# Mutational analysis of a nanobody against a sigma-70 region 2 protein

The surface covered by this nanobody was largely helical, with aromatic and aliphatic side chains set among charged and polar ones. It belonged to an RNA polymerase sigma-70 region 2 domain-containing protein from a Poribacteria bacterium.

Target sequence: MVDNVSINRQFVEADDEEKACELLFNTYHKSVFAKIDGMMRNHSDPAVDAEDITQETFIQAFKERKTLREPEKLRGWLLTIATNLTLNEIRNAKRRRQTGNSPLESLDNPSIGESEAPFATSLAETDAEQAEAIRYLVRQLLCLLQGKDRKVAELKIEEAEIEEIAETVGPNVEAVQKRWERILKVLIPIGCNLDALMNCLPEEKDRWIMERYLDEQPLSKIAKAIVGISRSKVEETVKRVIKQWKKAAKENPTDPVSAMVSNER

Starting nanobody sequence: EVQLVESGGGLVQPGGSLRLSCAASGFIFGLYSMSWVRQAPGKGLEWVATISRFGFDTDYVDSVKGRFTISRDNAKKSLYLQMNSLRAEDTAVYYCAKSFFKYYSLDSRGQGTLVTVSS

The predicted pose of the binder on its target:
């Protein structure tokens, strides 16, 4: 199959801007359009169509290509730009219906905060915004998942169809859907309360280990950073804290910190 | 309502130092890697530095390595950039931004803070 890592590297390293644009478009246009079109189908009155947003995605990607540090991440980076532009246009279309403003005026003089409002706001306005916020949260918390749970979550983040996920992980679509719902019931409370959960860990060593673990440091590296602790003890601590957080999230989804205090007794 | 408010910019002589700050609100700060990006007059955005969610991984553009230090304080929901040995080429508006996996920094930057390095 085509080696997208090689194609991505050619884009990042290209000296010829026209060739770089052509390579990016030919490789990713279909994927980007499909993402945008899917988001737009659930929006009743967009001011621009999916192809216009697709074109703007590639224009913006080209302008911002210096911010891409790892070529192997290019596809995810493009889809993120596409998502942000689509959400901005959905919000701008809503405002234009209220005020009559054109989309070009919004793009010519955007407020940085308003026109680039993040998809991860606590008050998502659309199903598309909510779906992206959930995918982002799950991506940040993948390290809390193992086995089939982790594999399902990885495929959901990459927006695989549920039938494809069932073929990969099994046993069927209904089982995969039920598993995904269970994952979300645990991860969403943890993610929404992450700062507080970290702050309420009773021992400084546990917090020190979990900070590194959440920053995706390997267990062996974490152990080397602490004098007199083994990799197996670090792993035991990580597993214990994750189990505590998952239990707390199930017991009190809106306030798992309160459940943590009760469970320690 | 994500808000990122940069401060600490100003006029400084070559070789001087500045410390930029970014106050964050409206999101769970510990879920995000954070970046500094800059825009020199008449030029496009340039990525400057990135810091992981808890600060244990940092990365810098080559032109600032050894001179700039990115840091964060999650208890204060704040991001910092210590800039030492400033050069004329560091003149720019500096923005903080949420980022993912170091390749994703575009969609929630603040208004910026101007740094001018001149004699």
């Amino acid at each position: 199959m085509v080696d997208n890592v090689s194609i991505n590297r050619q884009f990042v390293e290209a000296d010829d801007e026209e060739k770089a644009c052509e390579l990016l478009f030919n490789t990713y246009h279909k994927s980007v359009f499909a993402k945008i079109d899917g988001m737009m189908r659930n929006h009743s009155d967009p001011a621009v169509d999916a192809e216009d947003i697709t074109q703007e995605t590639f224009i913006q990607a080209f302008k911002e290509r210096k911010t891409l540090r790892e070529p192997e991440k290019l596809r995810g980076w493009l889809l993120t730009i596409a998502t942000n532009l689509t959400l901005n246009e959905i919000r701008n279309a809503k405002r234009r219906r209220q005020t009559g403003n054109s989309p070009l005026e919004s793009l010519d003089n955007p407020s940085i905060g308003e026109s680039e409002a993040p998809f991860a706001t606590s008050l998502a306005e659309t199903d598309a915004e909510q779906a992206e916020a959930i995918r982002y949260l799950v991506r940040q918390l993948l390290c809390l998942l193992q086995g089939k749970d982790r594999k399902v979550a990885e495929l959901k983040i990459e927006e695989a169809e549920i039938e494809e996920i069932a073929e990969t992980v099994g046993p069927n679509v209904e089982a995969v859907q039920k598993r995904w719902e269970r994952i979300l019931k645990v991860l969403i409370p943890i993610g929404c309360n992450l700062d507080a959960l970290m702050n309420c860990l009773p021992e400084e060593k546990d917090r020190w280990i979990m900070e590194r673990y959440l920053d995706e440091q390997p267990l062996s590296k974490i152990a080397k950073a602490i004098v007199g602790i083994s990799r197996s003890k670090v792993e035991e601590t990580v597993k214990r804290v994750i189990k505590q957080w998952k239990k707390a999230a199930k017991e009190n989804p809106t306030d798992p910190v309160s459940a943590m205090v009760s469970n320690e007794r | 309502e994500v808000q990122l408010v940069e401060s600490g910019g100003g006029l400084v002589q070559p070789g001087g130092s500045l410390r930029l700050s970014c106050a964050a609100s409206g999101f769970i700060f510990g879920l995000y890697s954070m970046s500094w990006v800059r825009q020199a007059p008449g030029k496009g955005l340039e990525w400057v530095a990135t810091i992981s969610r808890f600060g244990f991984d940092t990365d810098y553009v080559d032109s600032v390595k050894g001179r700039f230090t990115i840091s964060r304080d999650n208890a204060k929901k704040s991001l910092y950039l210590q800039m030492n040995s400033l050069r004329a080429e560091d003149t720019a508006v500096y923005y903080c931004a949420k980022s993912f996996f170091k390749y994703y920094s575009l969609d929630s930057r603040g208004q910026g803070t101007l740094v001018t390095v001149s004699s």

All structures and effects described here were computed rather than measured, with each effect reflecting how a structure prediction rated the interface. Residues are numbered sequentially along each chain, without an antibody numbering scheme. Each trial was compared with its parent, the best design up to that point, and CDR1, CDR2 and CDR3 denote the nanobody's three binding loops.

Trial 1. The mutation L106I altered a CDR3 leucine that only grazed target Glu64. It was expected to enhance affinity, and the variant became the parent. The binder shifted, and its Ile106 packed against target Glu64 and Ile81. Binder Leu45 and Tyr104 gained contacts with target Glu64 and Thr67, respectively, while binder Ser105 hydrogen-bonded to target Asn84. Moving the side chain's branch point may have helped this particular loop settle against the helices.

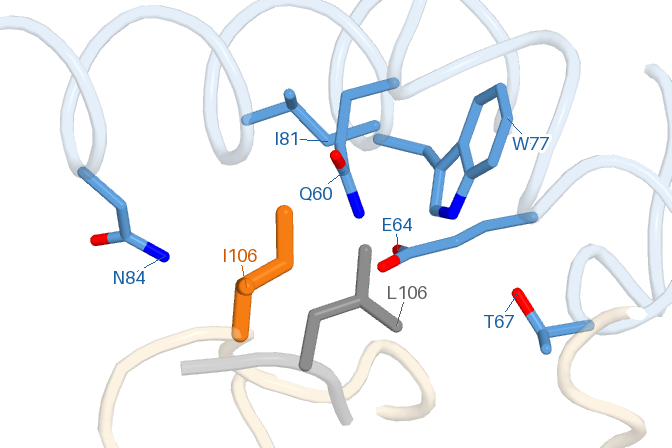
L106I near target Glu64, Thr67 and Ile81, with the old side chain in gray, the new one in orange and target residues in blue. These views use one predicted model apiece and draw its polar contacts as dashes; some don't hold up in repeat predictions, and the text doesn't count them.

Trial 2. In CDR1, G30N replaced a glycine lying loosely against target Leu194 and Asp195. Enhanced affinity was predicted, so the mutation was kept. Asn30 hydrogen-bonded to target Asp195, and the neighboring binder Leu31 gained packing on target Leu137. In this setting, the amide probably supplied a useful donor for the carboxylate.

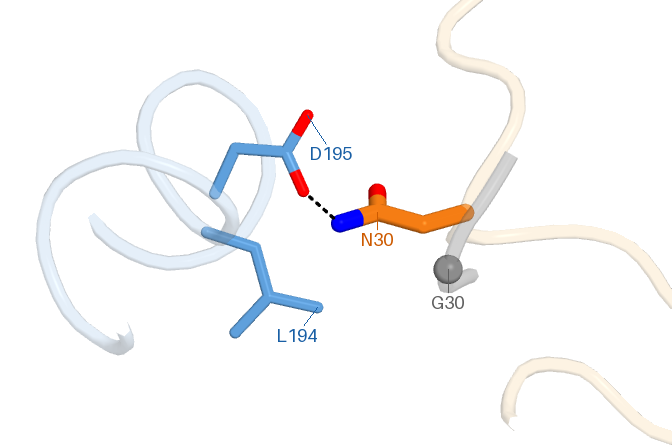
G30N beside target Leu194 and Asp195.

Trial 3. S99D placed an acid in CDR3, where serine had made a backbone hydrogen bond to target Tyr136. The change was expected to enhance affinity and was carried forward. Asp99 formed a salt bridge with Arg69 in a target loop, and this pairing of opposite charges was the likely source of the gain.

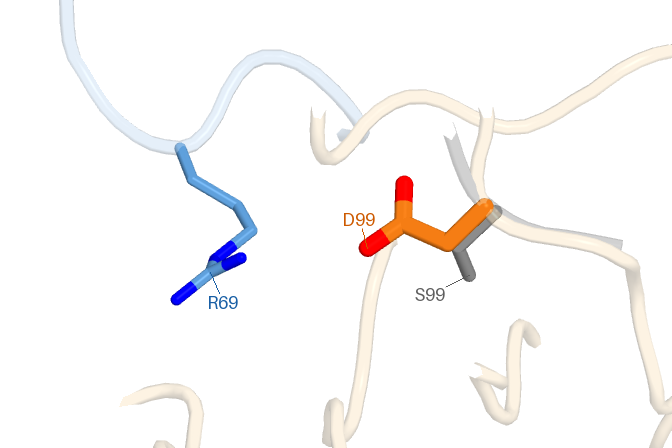
S99D and target Arg69.

Trial 4. L31F/D99L/F101G changed two loops at once. Leu31 had packed against target Leu137, Leu141 and Gly191, Asp99 had paired with target Arg69, and Phe101 had rested on target Tyr136 and Arg139. The combination was expected to reduce affinity sharply and was discarded. Although Phe31 made broad contacts, Leu99 and Gly101 only brushed target Tyr136, and binder Ser105 lost its bond to target Asn84. The missing salt bridge was a plausible cause, but the individual effects could not be separated.

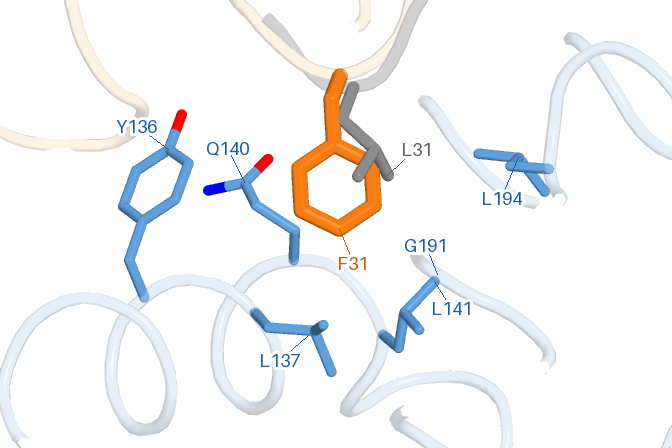
L31F among target Tyr136, Leu137, Gln140, Leu141 and Leu194.

Trial 5. F101G alone removed the ring that lay on target Tyr136 and Arg139. Predicted affinity was essentially unchanged, and the parent stayed. Gly101 scarcely reached target Arg69, but binder Lys102 gained a backbone hydrogen bond to that residue, and binder Leu31 met target Gln140. The ring thus appeared dispensable, which pointed to the other mutations as the trouble in trial 4.

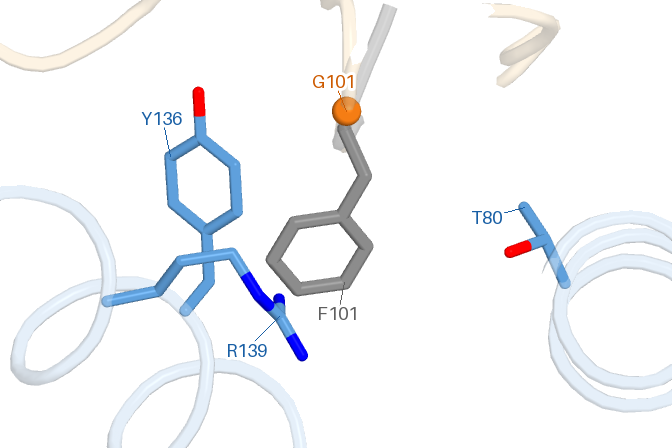
F101G with target Thr80, Tyr136 and Arg139.

Trial 6. D57H/D99G/Y103N replaced Asp57, which hydrogen-bonded to target Gln217, together with Asp99, the partner of target Arg69, and Tyr103. The tyrosine had bonded to the backbone of target Lys73 and packed against target Lys73, Gly76, Trp77 and Thr80. A large reduction in affinity was predicted, and the parent was retained. In a shifted pose, His57 contacted target Asp215, while Gly99 and Asn103 made only glancing contacts. Losing both a charge pair and an aromatic surface probably loosened the hold of CDR3.

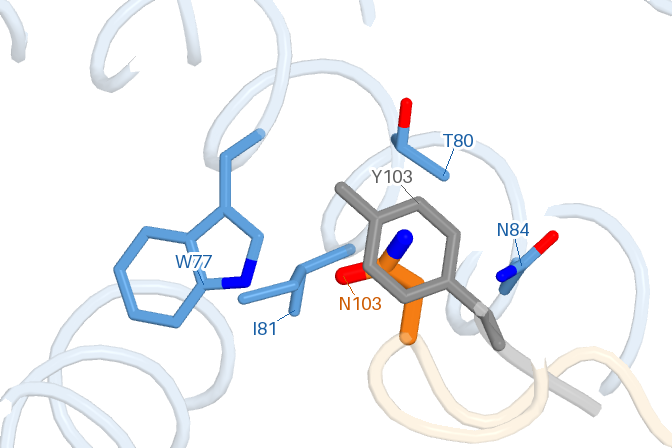
Y103N near target Trp77, Thr80 and Asn84, with the old binder laid onto the new pose.

Trial 7. S52G/F56L/I106M centered on CDR2. Ser52 had hydrogen-bonded to target Asp215, while Phe56 made a backbone bond to the same acid and covered target Glu211, Arg212, Asp215 and Gln217. Ile106 touched target Gln60 in this parent. The set was expected to reduce affinity greatly and was dropped. Gly52 had no stable partner, Leu56 kept only target Glu211 and Arg212, and Met106 made little contact. Binder Arg53, Phe54 and Gly55 all lost their backbone bonds to target Asp215, suggesting that disruption of this network was costly.

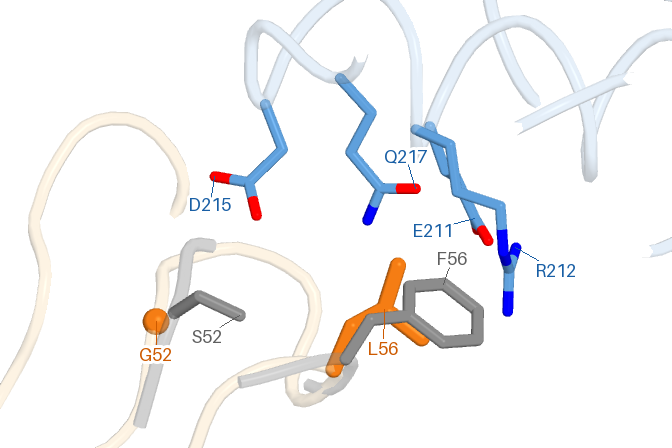
F56L and S52G near target Glu211, Arg212, Asp215 and Gln217.

Trial 8. F54R/K102R/Y103N replaced the Phe54 ring on target Glu211, Leu214 and Asp215, the Lys102 side chain on target Arg69, and the Tyr103 ring beside target Trp77. Predicted affinity fell steeply, leaving the parent in place. Arg54 and Arg102 formed salt bridges with target Glu211 and Glu216, respectively, but Asn103 hardly engaged the surface. The new charge pairs evidently did not offset the losses. Y103N was a suspect shared with trial 6, although neither trial isolated it.

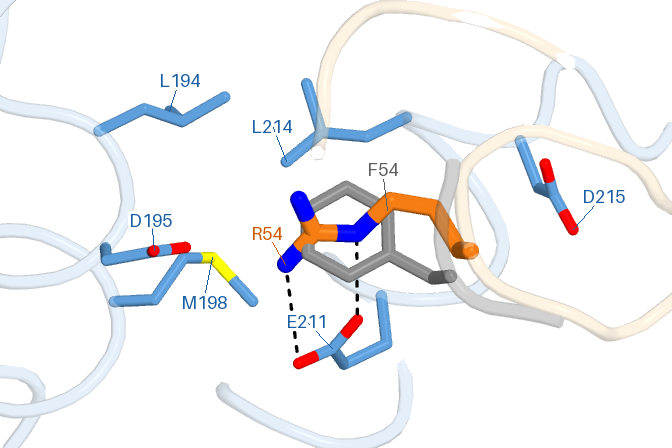
F54R among target Met198, Glu211, Leu214 and Asp215.

Trial 9. I28T/N30G/F56S made three residues smaller. Ile28 had packed against target Cys192, Asn30 only skimmed target Leu194 and Asp195 in this parent, and Phe56 covered the patch around target Asp215. Together the mutations were expected to enhance affinity, and all three were kept. Thr28 bonded to the backbone of target Cys192, and binder Phe29 and Gly30 made backbone bonds to target Asp195. Ser56 preserved the backbone bond to target Asp215 and added another through its hydroxyl. Better hydrogen bonding in either loop could have explained the gain.

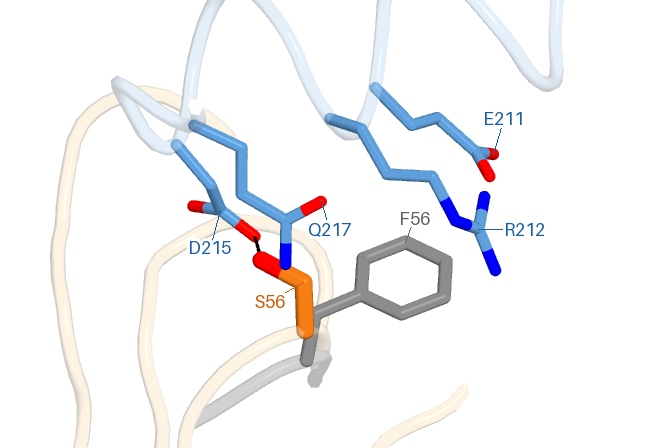
F56S with target Glu211, Arg212, Asp215 and Gln217.

Trial 10. F100G/S105G/I106F altered CDR3, where Phe100 now lay on target Thr67, Ile106 packed against target Asn84, and Ser105 grazed that asparagine. Little change in affinity was expected, and the variant was not adopted. The pose shifted, none of the new residues held a steady contact, and binder Tyr103 lost its packing on target Thr80. The contacts did not explain why these losses were tolerated.

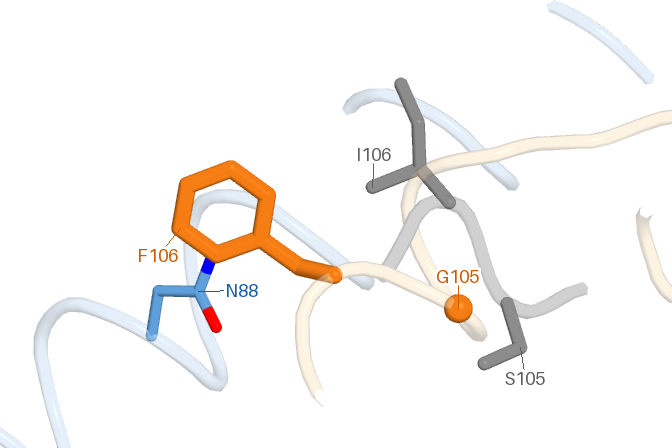
I106F and S105G near target Asn88, with the old binder laid onto the new pose.

Trial 11. G30N was applied to the Thr28-containing parent, whose Gly30 made a backbone bond to target Asp195. This time it was expected to reduce affinity, and glycine stayed. Asn30 lay against target Asp195 without a hydrogen bond, binder Phe29 lost its bond to that acid, and binder Thr28 and Leu31 lost their packing on target Leu194. The contrast with trial 2 suggested that the value of asparagine depended on how the surrounding loop presented it.

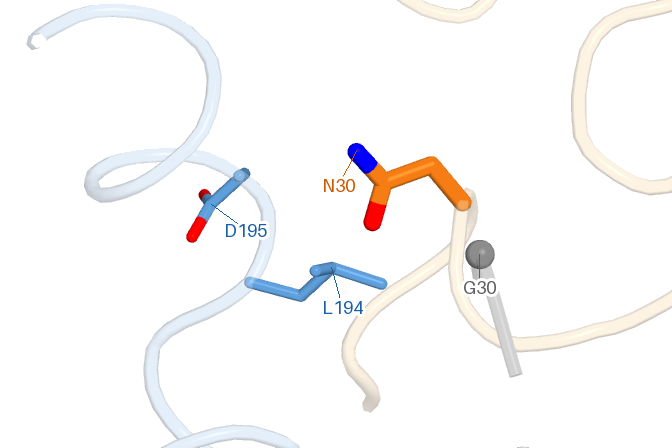
G30N next to target Leu194 and Asp195.

Trial 12. T28I removed a threonine that bonded to the backbone of target Cys192 and packed against target Leu194. Reduced affinity was predicted, so the parent stood. Ile28 contacted target Leu123, Gly191 and Cys192, but its side chain could not hydrogen-bond, and binder Phe29 again lost its bond to target Asp195. In this version of CDR1, the new packing apparently did not repay the lost polar contacts.

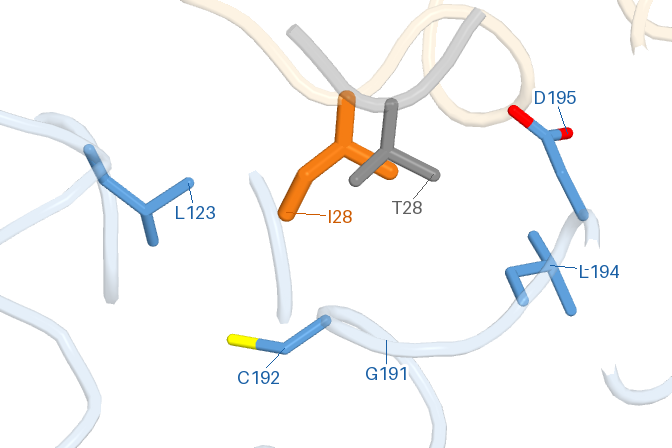
T28I among target Leu123, Gly191, Cys192 and Leu194.

Trial 13. D59N neutralized a CDR2 aspartate that formed a salt bridge with target Arg69. It was expected to leave affinity about the same and was not kept. Asn59 had no lasting contact, but binder Thr50 gained a hydrogen bond to the arginine. That bond, with binder Asp99 still present, may have made the second acid unnecessary.

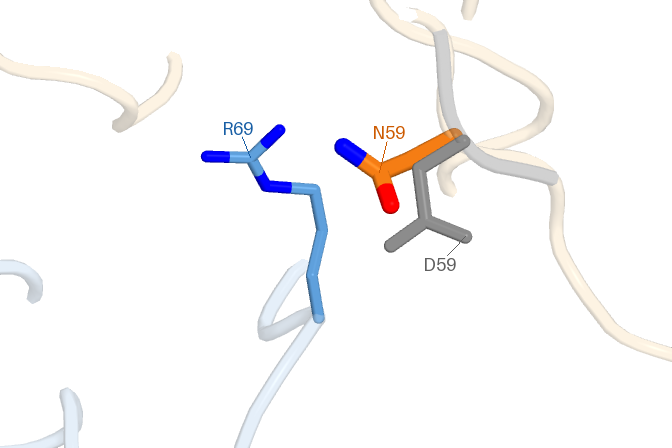
D59N and target Arg69.

Trial 14. T28I/G30N/F101G combined mutations previously tried singly. Thr28 had engaged target Cys192 and Leu194, Gly30 had bonded to target Asp195, and Phe101 now rested on target Arg69. The combination was expected to enhance affinity and became the parent. The binder shifted, with Ile28 on target Cys192 and Asn30 both packing against target Leu194 and hydrogen-bonding to target Asp195. Gly101 made little contact, while binder Thr50 bonded to target Arg69. Because each CDR1 mutation had been unfavorable alone in the same parent, the effects were probably interdependent, perhaps through a pose that suited the altered loop.

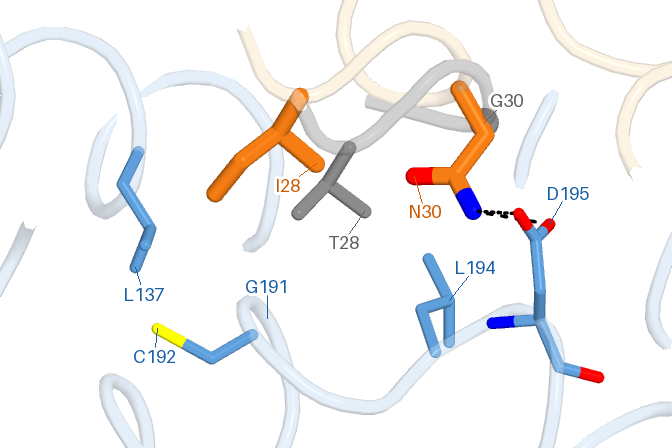
T28I and G30N near target Cys192, Leu194 and Asp195.

Trial 15. I106L restored leucine where isoleucine packed against target Glu64. Predicted affinity hardly moved, and isoleucine was retained. Leu106 lay on target Thr67 instead. Either aliphatic isomer seemed adequate here, so the preference in trial 1 was probably specific to that earlier setting.

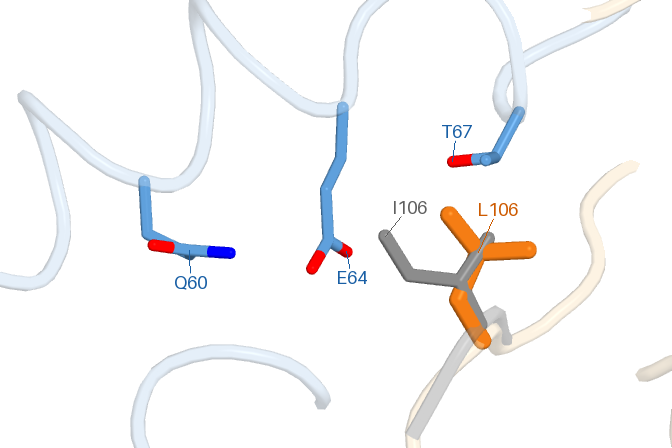
I106L with target Gln60, Glu64 and Thr67.

Trial 16. S52M/S56L/Y104W enlarged three side chains. Both serines had hydrogen-bonded to target Asp215, with Ser56 also bonding to target Gln217, while Tyr104 packed against target Thr67 and paired with its backbone. The set was expected to reduce affinity severely and was rejected. Met52 merely packed against target Asp215, Leu56 lay on target Glu211 and Arg212, and Trp104 found no stable partner. Binder Lys102 also lost its backbone bond to target Arg69. Nonpolar groups around the carboxylate and disturbed backbone pairing in CDR3 were both plausible causes.

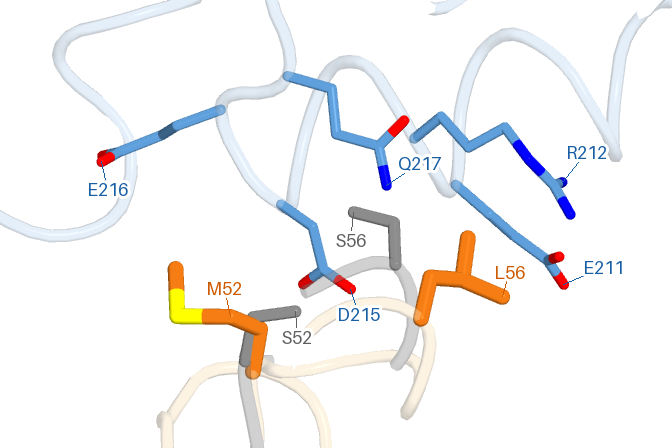
S56L and S52M near target Glu211, Arg212, Asp215 and Gln217.

Trial 17. I106S substituted a small polar residue for the isoleucine lying on target Glu64. The mutation was expected to reduce affinity, and the parent was kept. Ser106 held no steady contact, and the losses extended to the packing of binder Asn30 and Leu31 and the backbone bond between binder Lys102 and target Arg69. Since phenylalanine had been tolerated in trial 10 without a steady contact, hydrophobic bulk here may have mattered partly by supporting the shape of CDR3.

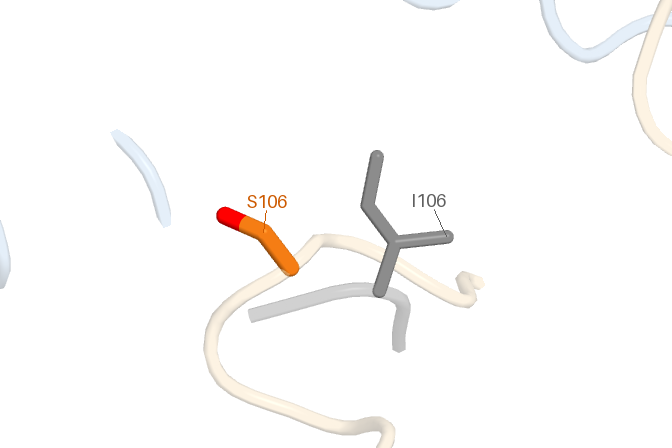
I106S, with the old binder laid onto the new pose and no target residue near enough to be drawn.

The best design overall came from trial 14 and was expected to have much higher affinity than the starting nanobody. It differed from the start by G30N/F56S/S99D/F101G/L106I.

Final nanobody sequence: EVQLVESGGGLVQPGGSLRLSCAASGFIFNLYSMSWVRQAPGKGLEWVATISRFGSDTDYVDSVKGRFTISRDNAKKSLYLQMNSLRAEDTAVYYCAKDFGKYYSIDSRGQGTLVTVSS

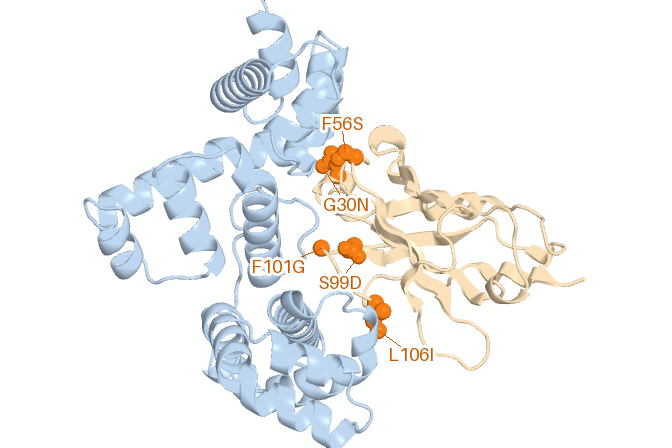
The final complex, with the target in pale blue, the binder in pale orange and side chains that differ from the start as orange spheres.

The predictions favored a binder that surrounded target Asp215 with hydrogen-bond donors, supplied by the backbone of binder residues 53 to 56 and by the small hydroxyl side chains of Ser52 and Ser56. Beside this network, binder Phe54 covered target Leu194, Met198 and Leu214. In CDR3, the favored features were an acid at position 99 to meet target Arg69, a tyrosine at 103 against the target helix bearing Trp77, and backbone pairing of residues 102 and 104 with target Arg69 and Thr67. Binder position 106 suited isoleucine or leucine, whereas position 101 needed no ring.

In CDR1, Leu31 and Tyr32 lay against the target helix bearing Tyr136 and Leu137. Binder positions 28 and 30, facing target Cys192 and Asp195, were best chosen together: threonine with glycine and isoleucine with asparagine both appeared in favored designs, while the mixed pairs fared worse.

The predictions argued against serine at binder position 106 and against combinations that removed Ser52, Asp99 or Tyr103 or put leucine at 56, although those grouped mutations left individual costs uncertain. Variants that disrupted these central contacts were disfavored even when they added packing or salt bridges elsewhere.